# Shaping a minibinder for a Synechococcus Rap1a immunity domain

The target is a Rap1a immunity protein domain-containing protein from an unclassified Synechococcus, possibly just one domain of it.

Target sequence: MRNQSIKTLALLGGLLLATTTAKAENPYDPNSYWFGFTAGAGATLCQSVKAGIISKANGVSVFDGIRESFETDPKITEFKDDFLVAFQILKKSPDCNGVIE

The site is mostly helical, mixing aromatic and aliphatic side chains with polar ones such as T44 and Q47, and includes a loop from G52 to S55. The binder has 81 residues and four helices.

Starting binder: MSLSELIIKLLIFFGEFFVPYGGPKIKSKEDREEVVEAAFSITKDPDFLTYIKKAIKERLSIFNDGKNPELIEFWKKIFKL

A model of the two together, with the target as the first chain:
Amino acid sequence: MRNQSIKTLALLGGLLLATTTAKAENPYDPNSYWFGFTAGAGATLCQSVKAGIISKANGVSVFDGIRESFETDPKITEFKDDFLVAFQILKKSPDCNGVIE
Amino acid sequence: MSLSELIIKLLIFFGEFFVPYGGPKIKSKEDREEVVEAAFSITKDPDFLTYIKKAIKERLSIFNDGKNPELIEFWKKIFKL
């Protein structure tokens, strides 16, 4: 089990974190946390649009909601730079054309 | 509750999914690019998209307090649940 695929590690790690409550301490650096969140949410949205699961317009609307939260929610606005770094990387992917602008 | 707030709540439960793959701390630009590349590699897998739909359906059931039926139906339509 030493050479697990990144998919297997991602599923196991994400499942563990998905079961923690907001009251449990996040073991990851907060900047890395919000960067990883944006990267994962963005990739999922772009691939969901590409797969036809959601429309391009709805994908744009969802990502705009995430951006607005980093601009206005006092709980996370201090991590706006981490969002922006992930956003710039996502924006370069052809899979996100017309979704993340 | 606004659409943005609901989206963030749902994706927080789900987006924590990707945080561990950079390890405890993302140190460099190369590490950050690896995290995004990993996210795309994982999300291209049809089995992952199936798992995502199930996870969102379960979270929508948890968040459904009866007060926001339009938002619940919106998410069901988006993910074809």

All structures and binding outcomes here come from computer prediction, not experiment. Each round mutates the running best and is compared with it.

## Round 1

F40→L/P46→K: keep or toss? Keep; predicted binding improves, making this the running best.

On binder helix 2, the smaller L40 gives up the target's S93, D95 and C96 but retains A43 and L90, and its backbone hydrogen-bonds to Q47. Binder position 46 has no lasting contact either way, though replacing proline could steady helix 3. Either mutation might be responsible.

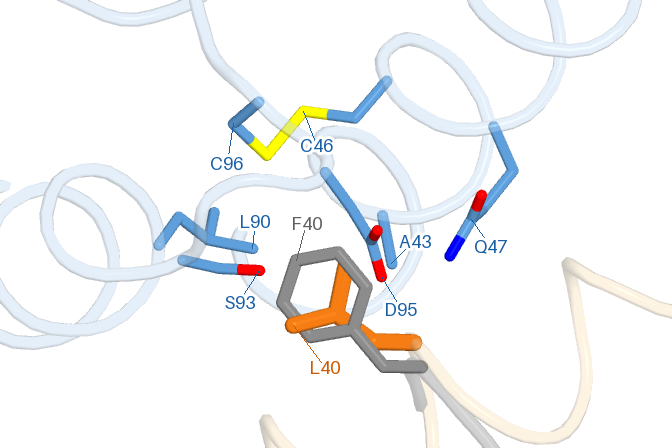
F40→L near target A43, Q47, L90 and D95, with the old side chain gray, the new one orange and target residues blue. Here and below, any dashes link polar atoms that lie close in one sampled model; the discussion ignores those that don't recur across predictions.

## Round 2

After K27→E/W75→F, is the binder predicted to attach better? No, about as before, so the running best stands.

Binder loop position 27 stays clear of the target with either charge. On helix 4, W75 only grazes the target's V62, so losing that touch plausibly costs little.

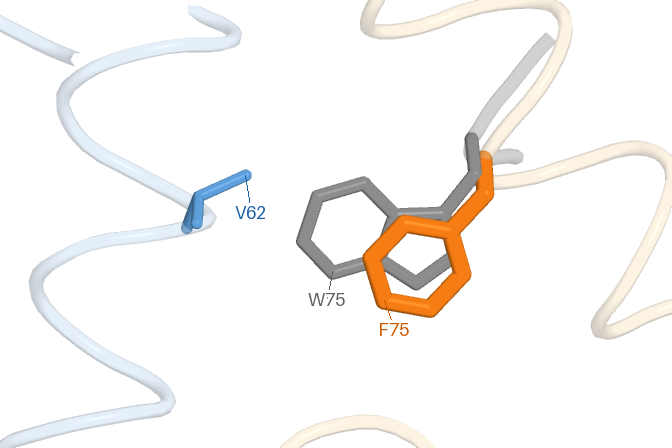
W75→F beside target V62.

## Round 3

Would I12→V/I26→L/L49→Y/F79→Y tighten or loosen the modelled grip? Loosen it, so all four are dropped.

In the running best, binder I26 rests on target F35, L49 on Q47 and I53, and F79 on I54, while I12 has no regular partner. Tyrosine hydroxyls may suit those largely greasy spots poorly, but the variant cannot be placed reliably, leaving the cause open.

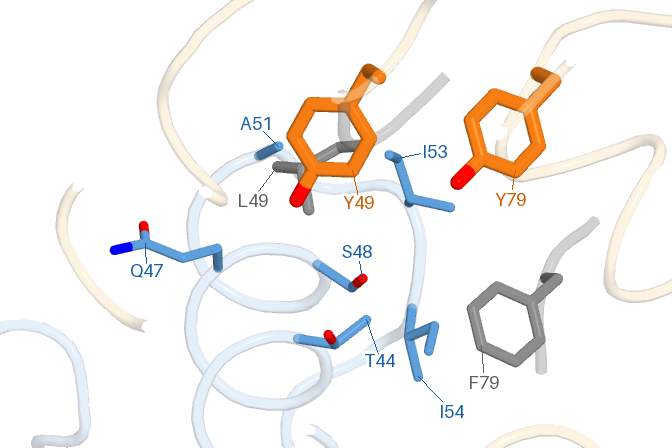
L49→Y and F79→Y near target Q47, I53 and I54.

## Round 4

How does L10→I/I12→M/K27→E/I56→A look? Promising: predicted binding improves, and all four carry forward.

On binder helix 1, the longer M12 reaches target F37, and I10 newly brushes V62. Binder E27 and A56 stay out of contact. The pose shifts, bringing binder F14 against target L45 and I54. Added hydrophobic contact is a plausible explanation, though no mutation is isolated.

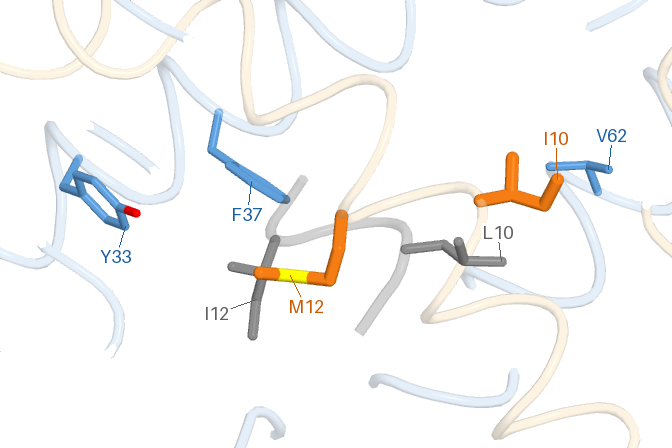
I12→M and L10→I with target Y33, F37 and V62.

## Round 5

Is K80→L likely to hurt the interaction? Yes, predicted binding falls sharply, so lysine stays.

Near the binder's tail, K80 hydrogen-bonds to the backbone of target G52 and lies against S55. Leucine's side chain cannot donate that bond, which may be why the variant finds no dependable placement.

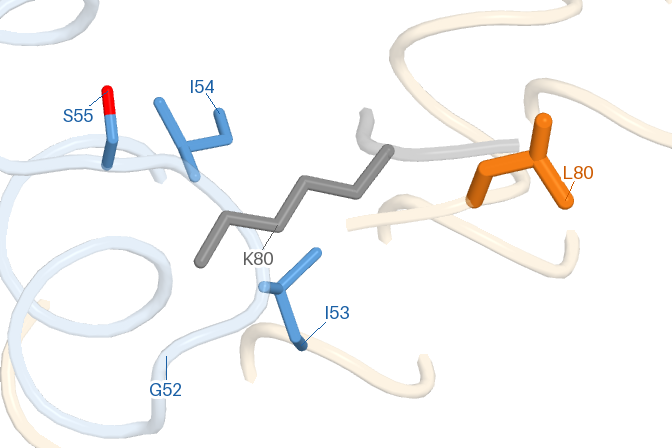
K80→L beside target G52 to S55, with the variant laid onto the earlier design's pose.

## Round 6

Keep or toss V36→T/T43→V? Toss; computed binding is much worse.

On binder helix 2, V36 sits against target F35, I89 and L90. Threonine brings a hydroxyl into that oily patch and trades F35 for A39. Binder V43 keeps the target neighbours A43, T44 and Q47, but has no hydroxyl to offer the polar ones. Either polarity swap could be costly.

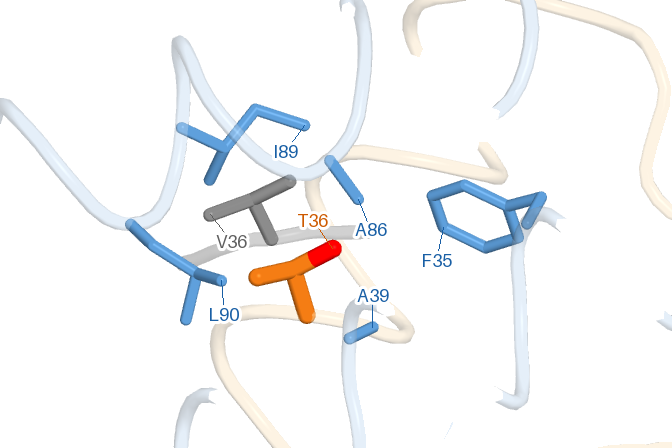
V36→T among target F35, A39, I89 and L90.

## Round 7

Does F14→Y/E16→Y/F48→I/F79→A attach better in the model? No, far less well, and it is discarded.

Binder F14 had nestled among target A41, T44, L45 and I54, with F48 on T44, F79 on I54 and E16 at the fringe. Disturbing three phenylalanines together may undo that packing, but the new pose is too uncertain to tell.

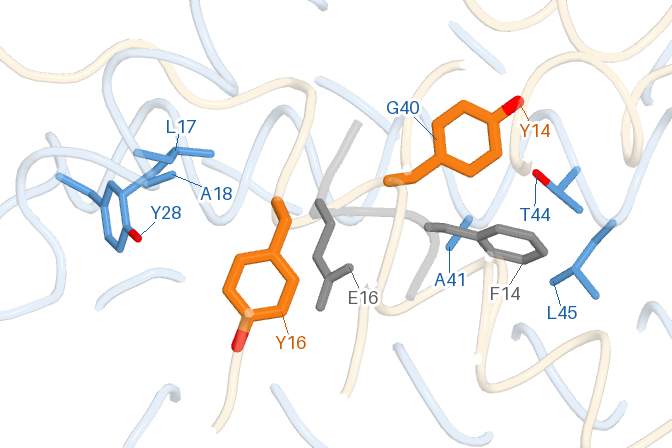
F14→Y and E16→Y with target residues including A18, A41, T44 and L45.

## Round 8

Would V36→I tighten or loosen the predicted hold? Loosen it, so valine remains.

Isoleucine keeps target F35, I89 and L90 and adds A39 and A86. However, the pose moves and binder L40 loses target L90. The extra carbon seems to crowd a spot that valine already fits.

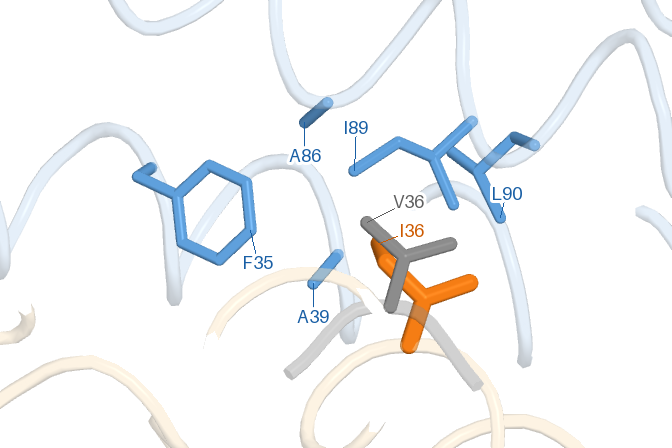
V36→I among target F35, A39, A86, I89 and L90.

## Round 9

How does L49→M/K53→L look for binding? Poor; the prediction deteriorates badly, and neither is kept.

On binder helix 3, L49 touches target Q47 and I53, and K53 also leans on I53. Their replacements let go of both, with M49 merely skimming target T44. Binder F14 also slips off target A41 and L45, suggesting that helix 3 helps position helix 1.

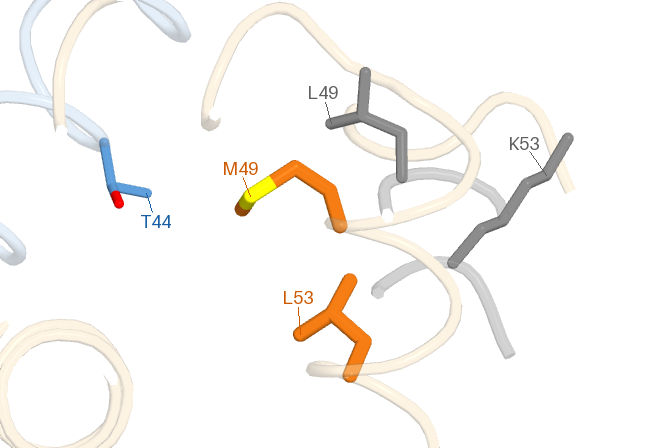
L49→M and K53→L near target T44, with the old binder laid onto the new pose.

## Round 10

Is M12→W likely to hurt? No, it is predicted to help, and it joins the running best.

The binder's tryptophan keeps target F37 and adds W34. Its broad ring probably covers this aromatic patch better than a thin methionine can. As the pose adjusts, binder I78 also regains target V62.

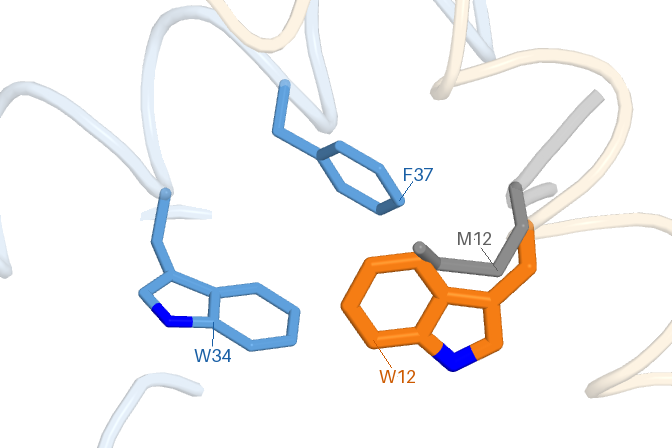
M12→W with target W34 and F37.

## Round 11

L11→G/K29→A: keep or toss? Toss; modelled binding worsens greatly.

Binder L11 fills the space between target F37, I66 and F70. Glycine retains only faint contact there and can also destabilize a helix. Binder position 29 has no lasting contact before or after, so losing the leucine is the likelier cause.

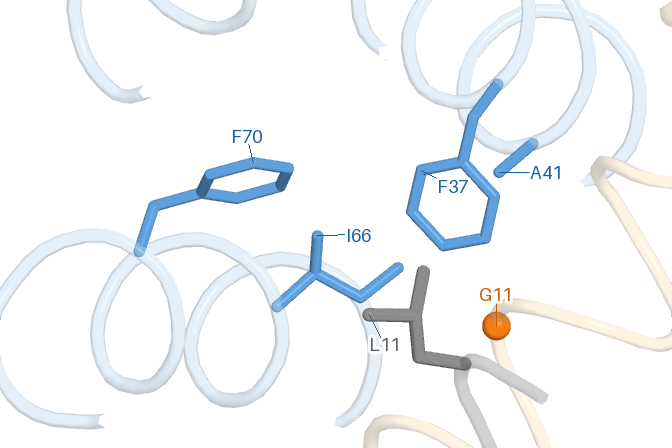
L11→G facing target F37, A41, I66 and F70.

## Round 12

After I8→K, should the binder attach better? No, less well by prediction, so I8 stays.

On binder helix 1, isoleucine sits against target S69, whereas lysine only brushes S69 and D73. A compact hydrophobic side chain apparently serves better here than a flexible charged one.

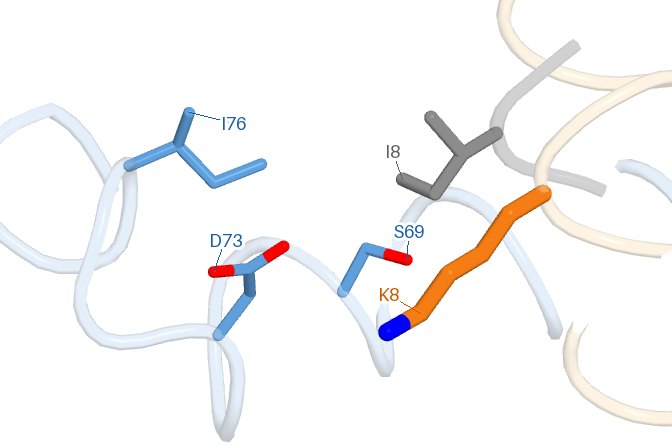
I8→K near target S69, D73 and I76.

## Round 13

Would P24→D/A38→I/K44→A/K77→R tighten or loosen the computed grip? Loosen it considerably, and the running best stands.

Binder A44 keeps target Q47 and escapes the like charge of K50, but forfeits a salt bridge to D95. Binder R77 loses its predecessor's backbone hydrogen bond to target N58. Binder D24 gains one to target S32, and position 38 stays out of contact. The losses may outweigh the gains, but blame cannot be divided.

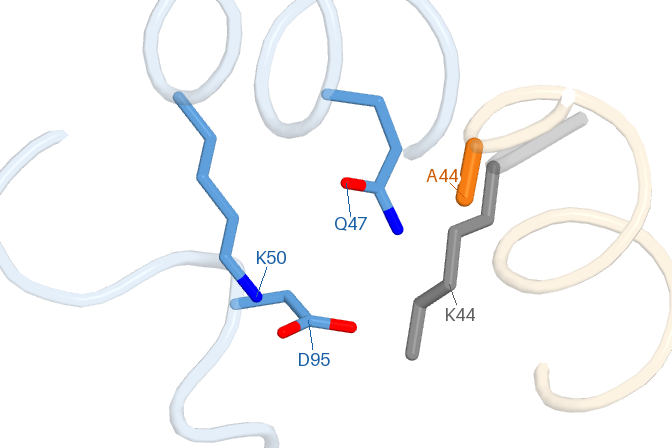
K44→A near target Q47, K50 and D95.

## Round 14

How does F14→L/K53→H look? Very poor, with predicted binding far weaker; both are set aside.

Binder L14 loses the target's A41, T44, L45 and I54. Binder H53 keeps target I53 and adds a hydrogen bond to S48, while binder I7 and I10 come off target V62. Either mutation could drive this rearrangement.

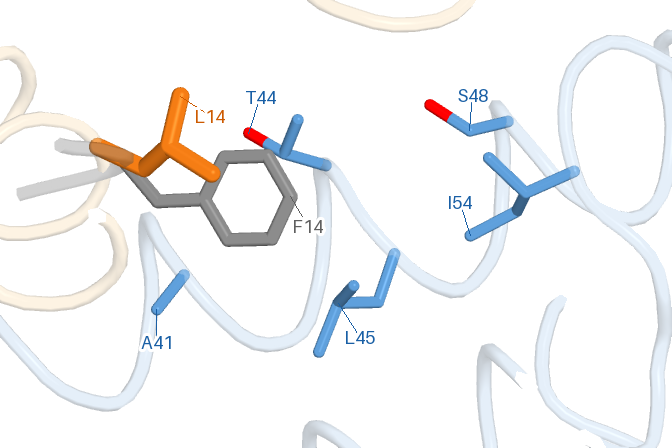
F14→L facing target A41, T44, L45 and I54.

## Round 15

Is K53→H alone likely to hurt? Yes, severely in the model, so K53 remains.

The bond to target S48 appears again, but the binder shifts, with I7 leaving target G65 and I66, and I10 leaving V62. The new bond may come at the expense of helix 1's fit. Since histidine alone does such damage, the previous round cannot establish the cost of F14→L.

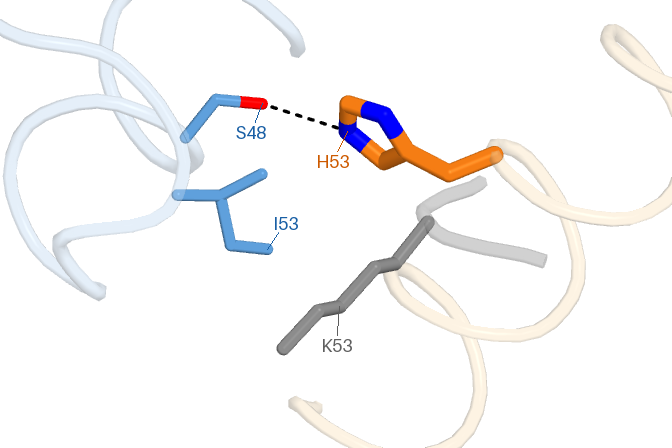
K53→H with target S48 and I53.

## Round 16

Keep or toss I8→K/F14→L? Toss; binding is predicted to be far worse.

Binder K8 now forms a salt bridge with target D73, yet L14 holds only A41, losing T44, L45 and I54. The drop exceeds that of I8→K alone, which suggests the phenylalanine ring matters.

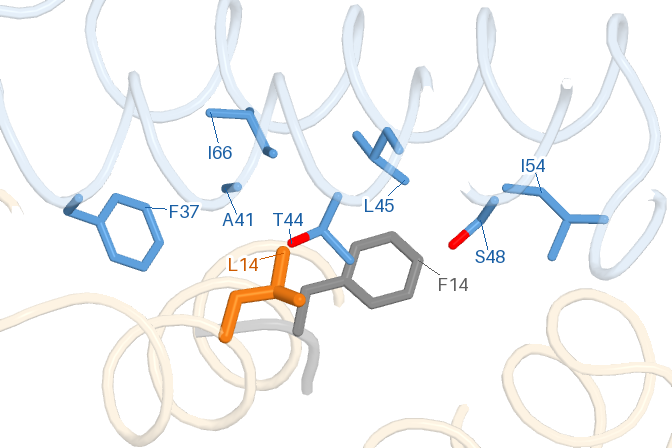
F14→L with target residues including A41, T44, L45 and I54.

## Round 17

Does I10→V/P24→L/L40→S/I78→V attach better in the prediction? No, much less well, and none carries forward.

Binder V10 loses target V62, and V78 loses N58. Binder S40 leaves target L90 and only skims A43 and Q47, while L24 gains just glancing contact with A10 and S32. Shrinking three interface side chains together probably leaves gaps.

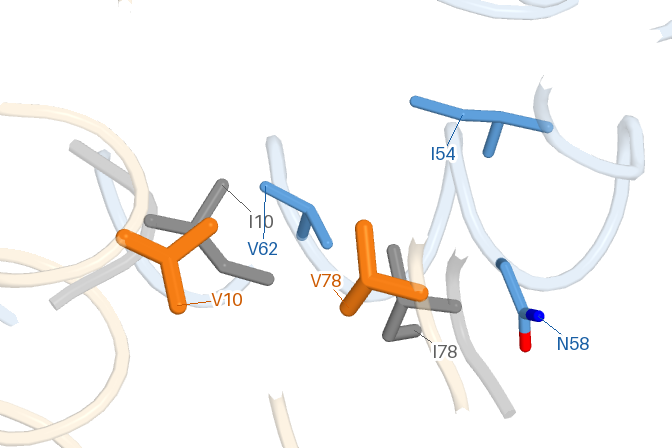
I78→V and I10→V near target I54, N58 and V62.

## What this target wants

The overall best comes from round 10 and carries L10→I/I12→W/K27→E/F40→L/P46→K/I56→A. Its predicted binding is far better than the start's, and its interface is modelled with confidence.

Final binder: MSLSELIIKILWFFGEFFVPYGGPKIESKEDREEVVEAALSITKDKDFLTYIKKAAKERLSIFNDGKNPELIEFWKKIFKL

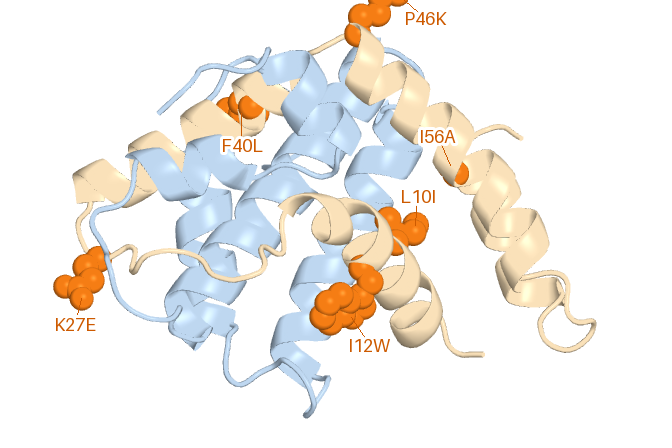
The final complex, with the target pale blue, the binder pale orange and side chains that differ from the start as orange spheres.

The predictions favor a hydrophobic face on binder helix 1: I8 against target S69, L11 among F37, I66 and F70, a large aromatic at 12 over W34 and F37, and F14 reaching T44, L45 and I54. On helix 2 they favor valine at 36, against target I89 and L90, over the larger isoleucine. Binder L40, T43, L49 and I78 also line the interface, though they were tested only alongside other mutations.

Among polar residues, the predictions favor keeping binder K80, bonded to the backbone of target G52, and K53, lying along target I53. They disfavor lysine at 8, histidine at 53, leucine at 80 and trimming the hydrophobic anchors. A new hydrogen bond or salt bridge appears to be a poor trade when it comes with lost packing elsewhere.